Side-chain changes in a nanobody against Clostridium FliT

The target is the flagellar protein FliT: MELKEYLYEYKGLTLDIMERANEDGNIEYLLIEREQILNKIKASNFEQSEFEMFCNELKLVELEKEVNLVIKKEIISSKNKMEKLKKVHSASMKYSAIGYVPSRFNKQM

The starting binder is a nanobody: QVQLVESGGALVQPGGSLRLSCAASGFGSNIAAMRWYRQAPGKEREWVAAILIKIDVTTYEDSVKGRFTISRDDARNTVYLQMNSLKPEDTAVYYCAARTWDDVLDDDYTGRYYHWGQGTQVTVSS

Structure prediction before any mutation:
Amino acid sequence: MELKEYLYEYKGLTLDIMERANEDGNIEYLLIEREQILNKIKASNFEQSEFEMFCNELKLVELEKEVNLVIKKEIISSKNKMEKLKKVHSASMKYSAIGYVPSRFNKQM
Amino acid sequence: QVQLVESGGALVQPGGSLRLSCAASGFGSNIAAMRWYRQAPGKEREWVAAILIKIDVTTYEDSVKGRFTISRDDARNTVYLQMNSLKPEDTAVYYCAARTWDDVLDDDYTGRYYHWGQGTQVTVSS
């Protein structure tokens, strides 16, 4: 599995969050799916330079800033979903897809 | 051009099983993700399950975990939802939706990347 494919899917899920937040506000499953992609990237130990190249190509830093505002707004506006969204959002922010660079992979390319 | 067709909806008794199909045509090998949603009478459409095809990840809504299984047949461009231990609260119209790689690569991401099927009715009643 190539890093580009993981990051394309991550971008797709991020766009899904933007759309669903505006439509029905049900975004928890999308945050969970994003977390699973981050875990696969972490386990694969891709090169930092490759990660940065695709993040720049996909404009993920800019998009991540936008979606974080949307996620925060959803947490505030949904009392019944607030605890679940906070837990899933905190896990995502801990790993920050944009800044994470696996160290183990650079020797096996 | 592109089309999603759900099938397999039926009337079943509680505890029964059904397998839904979502056949995709016109997409080629370009599908990135397929999702199942359902809508019960008088309720909003809700997400049920998903498969992220390239990375082979499946996810499920909490109330269906352990009872529903999503799978795919790449040769037929078809995704299945195996539904076991069905309950009356599973009664709904079930929809599939797909996202393509082209939608992710497009700089215009104004929300037109989901393609939807017409739905198939599942009724769980004694």

The site is helical and largely acidic. The binder's CDR1 and CDR2 face target E9, E33 and I37, while CDR3 covers target Y8, L15 and D16. Numbering is sequential along each chain and follows no antibody scheme. All structures and binding effects here are computed, not measured. Each mutant is compared with its parent, the best design so far.

Adding A32D and V57I to the binder should make binding much tighter. In CDR2, V57 meets only target K40, whereas I57 also reaches Y6, Q36 and I37. In CDR1, D32 sits near the like-charged target E9, which offers no obvious benefit. The pose shifts, and neither change can be credited alone. This mutant becomes the parent.

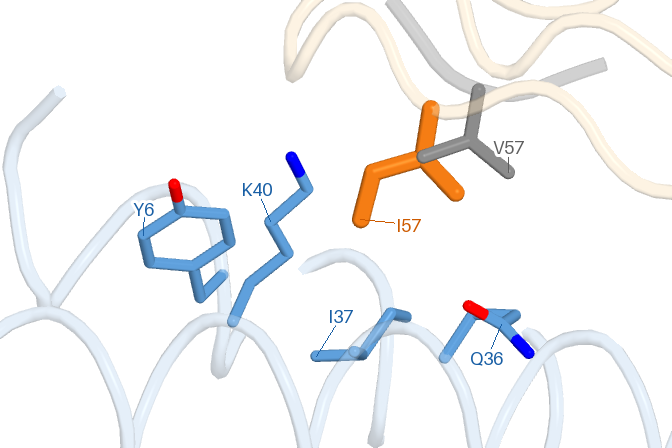
V57I beside target Y6, Q36, I37 and K40, with the old side chain gray, the new one orange and target residues blue. The close-ups each come from a single predicted structure, whose polar contacts are dashed; a bond that most other predictions lack is treated as absent in the text.

As a result of R99K and D108Y in CDR3, predicted affinity is neither appreciably gained nor lost. R99 forms salt bridges with target E9 and D16, while lysine keeps only the latter. Y108 adds a hydrogen bond to target E9, which may compensate. The parent stays.

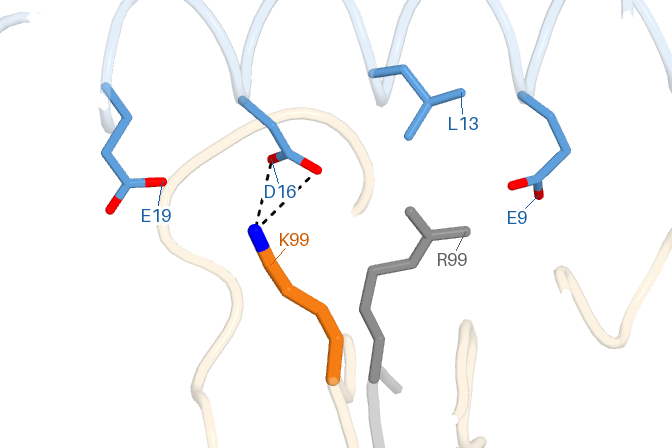
R99K with target E9, L13, D16 and E19.

The predicted affinity conferred by R35N and L52R falls far below the parent's. In the parent, R35 in CDR1 pairs with target E33 and rests on Y29, while L52 in CDR2 lies against target E9, E33 and I37. The mutant cannot be placed reliably, plausibly because it gives up both a salt bridge and a nonpolar fit.

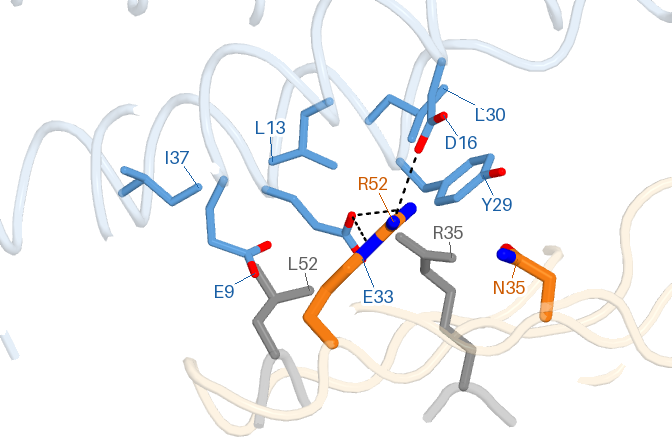
L52R and R35N with target E9, Y29, E33 and I37.

Modelling places I57V with D103P above the parent. Restoring valine leaves position 57 touching only target K40, so isoleucine appears dispensable. In CDR3, D103 has no lasting contact, but P103 lies against target Y8, and W101 gains target G12. Proline may both suit the aromatic ring and stiffen the loop. Both changes carry forward.

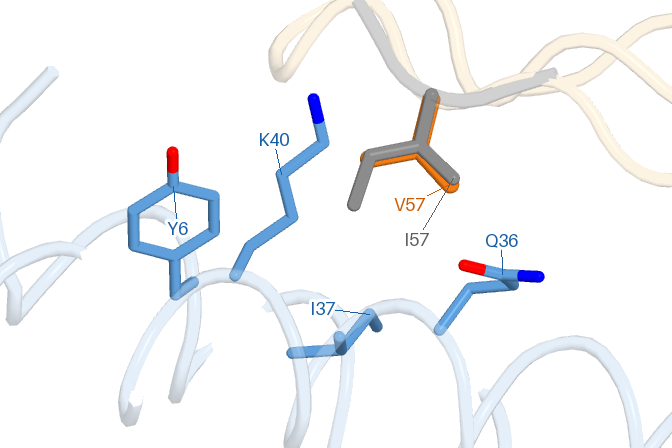
I57V with target Y6, Q36, I37 and K40.

Introducing T58N and T59Y into CDR2 sharply lowers predicted affinity. T58 has no stable partner, whereas T59 fits against target I32, E33 and Q36. Tyrosine may be too bulky there, although the mutant yields no dependable structure to show this.

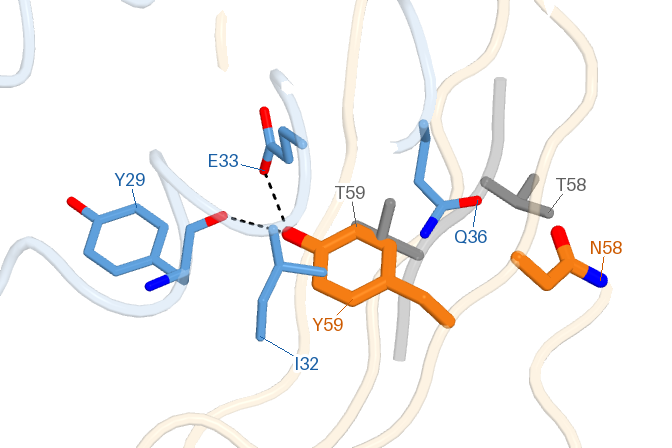
T59Y and T58N with target Y29, I32, E33 and Q36.

Owing to L52R and Y114R, the complex is expected to weaken greatly. The changes remove the leucine beside target I37 and the CDR3 tyrosine that hydrogen-bonds to target D16, and no convincing pose emerges. Added positive charge apparently cannot replace these contacts, even on an acidic surface.

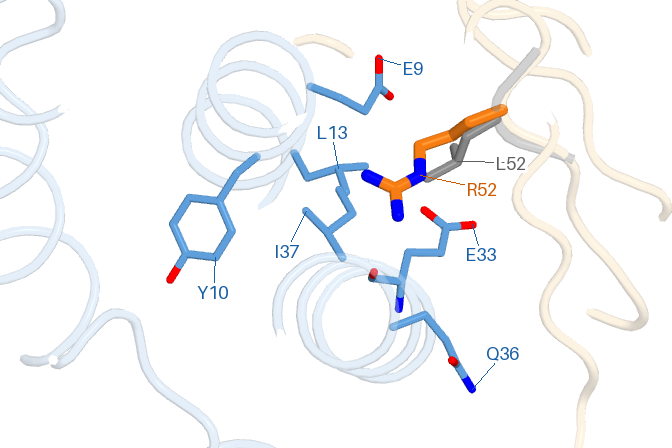
L52R laid onto the parent's pose, with target E9, L13, E33 and I37.

Adding A50G and R112T should leave binding about the same. Position 50 in CDR2 only grazes target E33 either way. R112 in CDR3 rests on target L15 and pairs with D16 and E19, while T112 makes no steady contact. The contacts do not explain why this loss is tolerated. Neither change is kept.

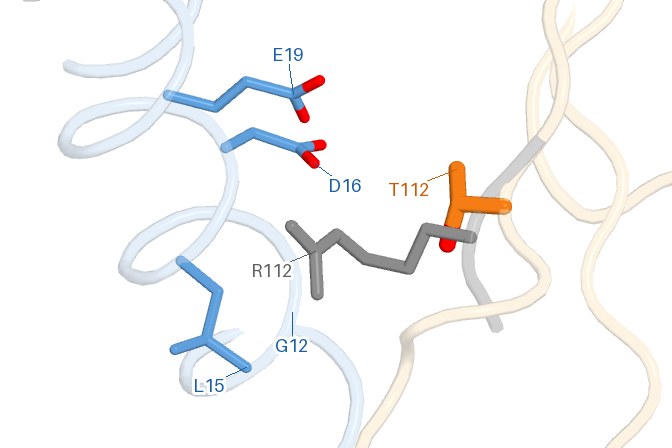
R112T with target G12, L15, D16 and E19.

As a result of L52H and Y114H, much predicted affinity is lost. H52 hydrogen-bonds to target E9 but loses I37, and H114 bonds to target E19 as well as D16. Meanwhile, binder I55 loses target E5 and E9, and binder V57 loses target K40. The new polar contacts seem a poor exchange for CDR2 packing.

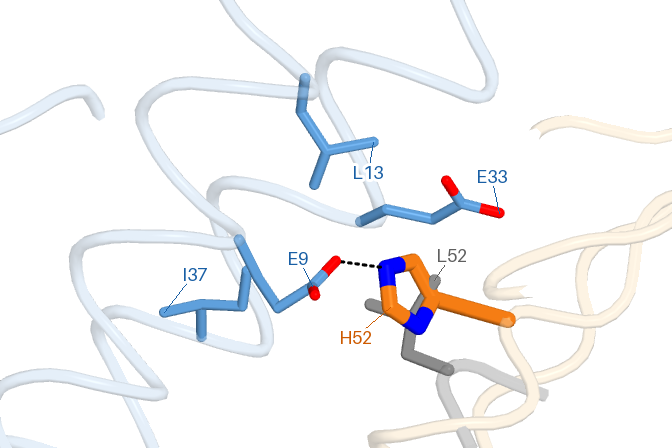
L52H with target E9, L13, E33 and I37.

The computed affinity conferred by L52G and I55A trails the parent's by a wide margin. In CDR2, I55 spans target M1, E5, Y6, E9 and I37, sharing the last two with L52. Shortening both side chains probably strips this patch of its nonpolar cover, though the mutant's placement is uncertain.

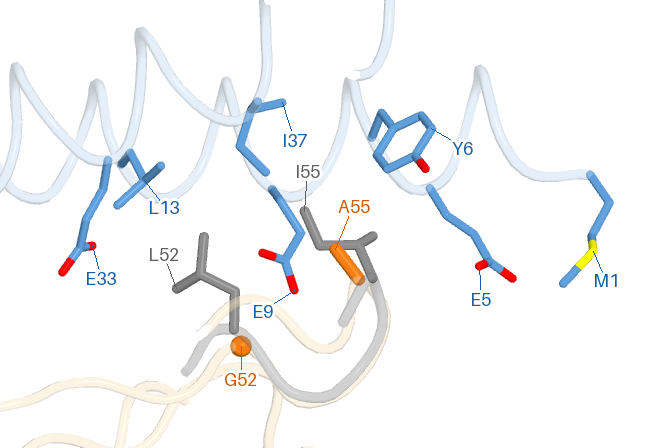
I55A and L52G with target M1, E5, Y6, E9, E33 and I37.

The prediction for A33L and Y109F ranks them above the parent. In CDR1, L33 just reaches target L13, where alanine has no steady contact. In CDR3, F109 gives up the tyrosine's hydrogen bond to target K11 but still lies against K11 and L15 and adds Y8. Framework W47 gains a hydrogen bond to target E33. Better nonpolar coverage may contribute, and both changes carry forward.

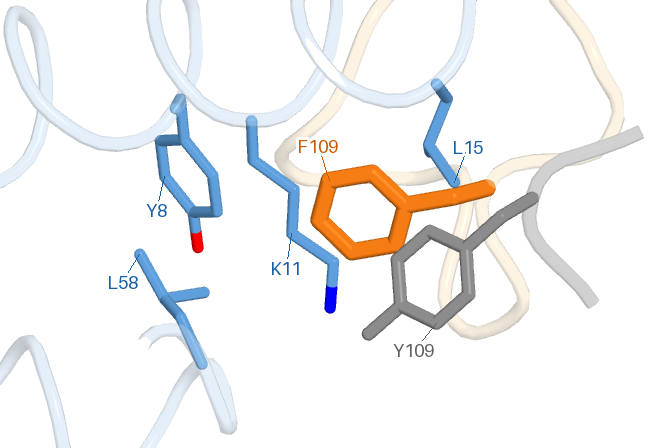
Y109F with target Y8, K11, L15 and L58.

Introducing D32I and R112F greatly lowers modelled affinity. Isoleucine removes the like charge beside target E9 while still touching it. F112 settles against target Y8, K11, G12 and L15 but cannot form the arginine's salt bridges to D16 and E19. The pose shifts and binder W47 loses its bond to target E33, suggesting that the charged residues help position the binder.

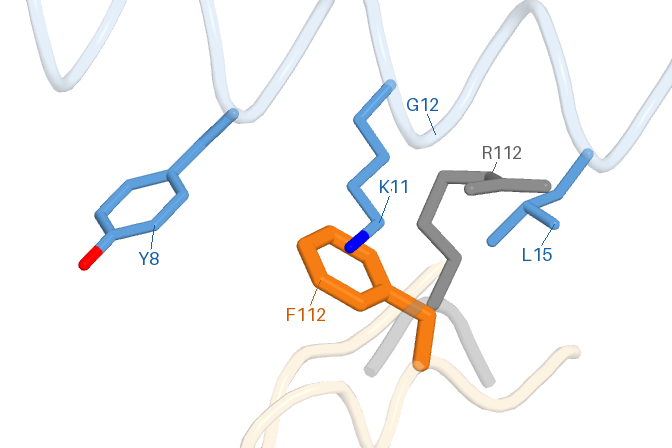
R112F with target Y8, K11, G12 and L15, the parent laid onto the new pose.

Owing to D32L and F109R, the predicted complex weakens greatly. L32 touches target Y8 and E9, but R109 abandons the phenylalanine's place on target Y8, K11 and L15. The pose shifts here too. Arginine may be ill suited to a partly nonpolar patch that already carries a lysine.

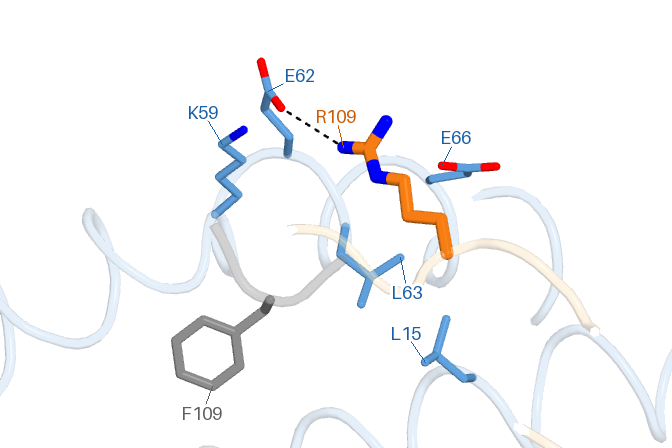
F109R with target L15, K59, E62, L63 and E66, the parent laid onto the new pose.

Adding F109D and R112F should make binding much weaker. D109 keeps none of the aromatic ring's contacts, and F112 lies against target G12, L15 and D16 without the former salt bridges. CDR3 may be unable to absorb both losses together.

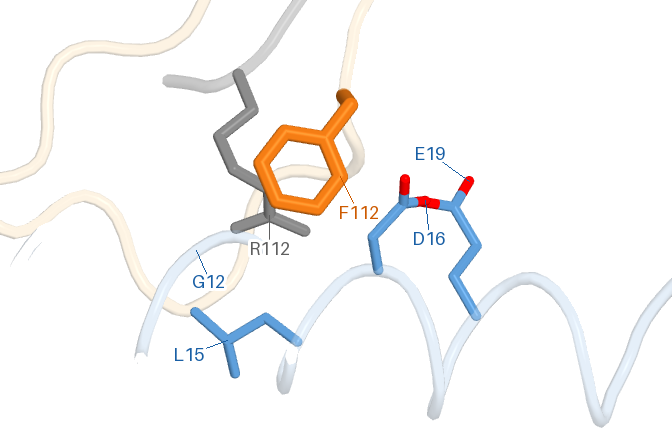
R112F with target G12, L15, D16 and E19.

With I55A and F109D, little predicted affinity is gained or lost. A55 covers less surface but keeps target Y6, and its backbone hydrogen-bonds to target E9 and K40. D109 here pairs with target K11 and touches L15. These contacts may offset the lost packing, and they suggest that the earlier losses involving either change depend on what accompanies it. The parent stays.

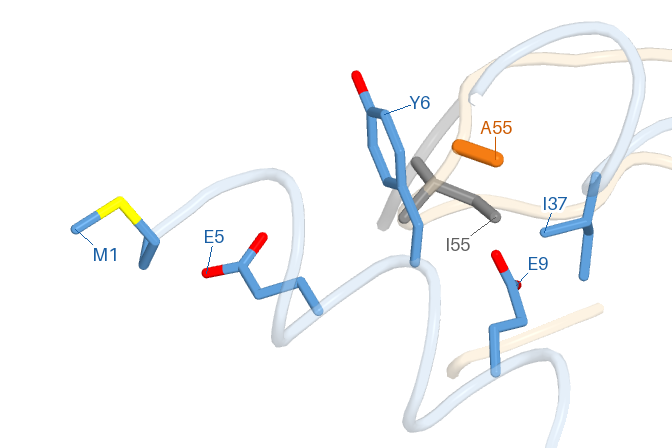
I55A with target M1, E5, Y6, E9 and I37.

The expected affinity conferred by D32T and V57L roughly equals the parent's. T32 only brushes target E9, and L57 adds target I37 to the valine's Q36 and K40. Binder R99 loses its salt bridge to target D16. A negative charge at position 32 thus seems unnecessary in this setting, but neither change is adopted.

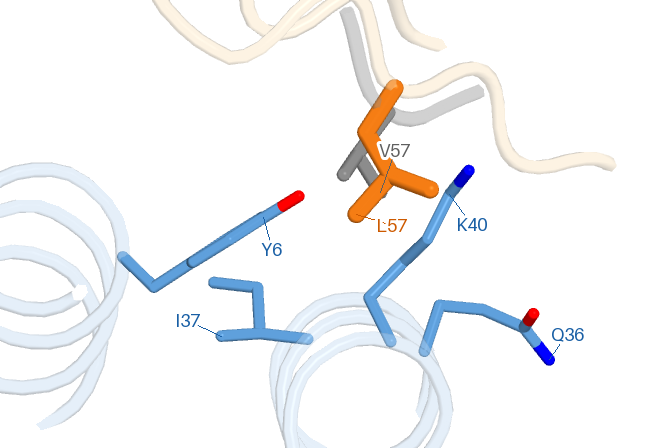
V57L with target Y6, Q36, I37 and K40.

Modelling places L52I with R99V below the parent. I52 retains the leucine's contacts with target E9 and I37, whereas V99 loses the salt bridges to target E9 and D16. Binder R112 also lets go of target E19. Lost charge pairing is the likelier cause, although the changes are not tested separately.

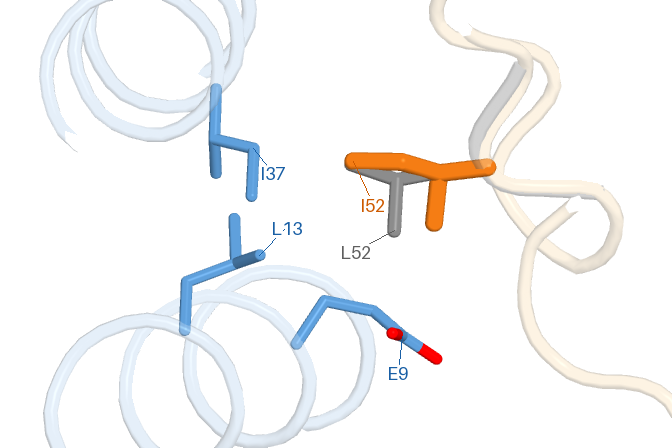
L52I with target E9, L13 and I37.

Introducing R35E and R112L lowers predicted affinity. E35 loses the arginine's hold on target Y29 and E33, and the binder adopts a different pose, with L112 on target L31 and I75 instead of L15, D16 and E19. Removing two positive charges and adding a negative one probably disfavors the original acidic site.

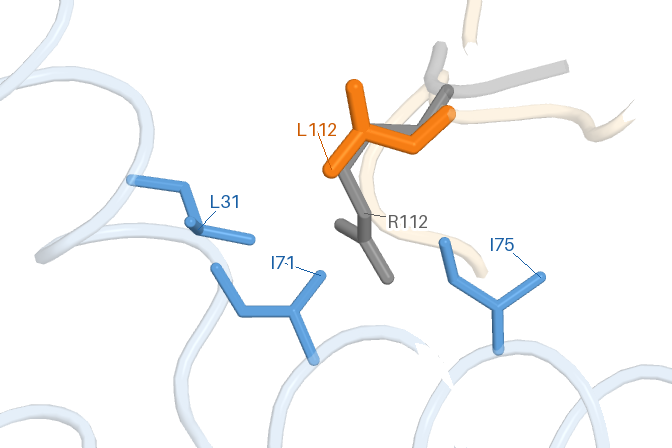
R112L with target L31, I71 and I75, the parent laid onto the new pose.

The best design overall carries A32D, A33L, D103P and Y109F. Its interface is modelled with confidence, and it is predicted to bind far better than the start.

Its sequence is: QVQLVESGGALVQPGGSLRLSCAASGFGSNIDLMRWYRQAPGKEREWVAAILIKIDVTTYEDSVKGRFTISRDDARNTVYLQMNSLKPEDTAVYYCAARTWDPVLDDDFTGRYYHWGQGTQVTVSS

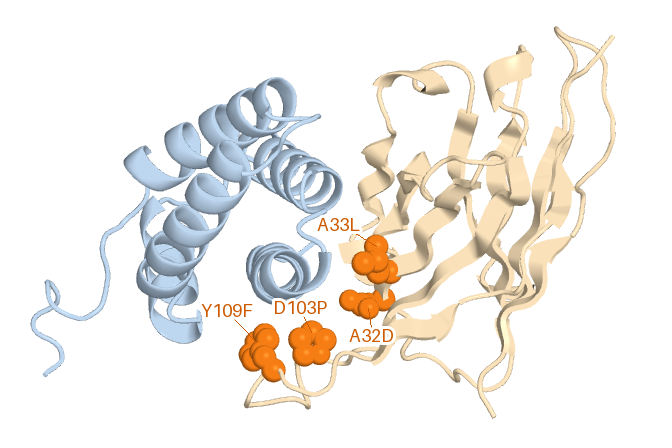
The final complex, with the target pale blue, the binder pale orange and side chains that differ from the start as orange spheres.

The predictions favor a binder that combines well-placed positive charges with close nonpolar packing. Binder R35 pairs with target E33, R99 with target E9 and D16, and R112 with target D16 and E19, while Y114 hydrogen-bonds to target D16. In CDR2, they favor a medium aliphatic residue at 52 beside target I37, supported by I55, V57 and a compact T59. In CDR3, the rings of W101, P103 and F109 gather around target Y8.

In particular pairings, the binder tolerates T32, A55, L57, K99, D109 or T112. The predictions disfavor mutants with arginine, histidine or glycine at 52, tyrosine at 59, phenylalanine at 112, arginine at 109 or a large aliphatic residue at 32, as well as those that replace Y114 or remove the positive charge at 35 or 99. Because every mutant carries two changes, these preferences for single positions remain inferences.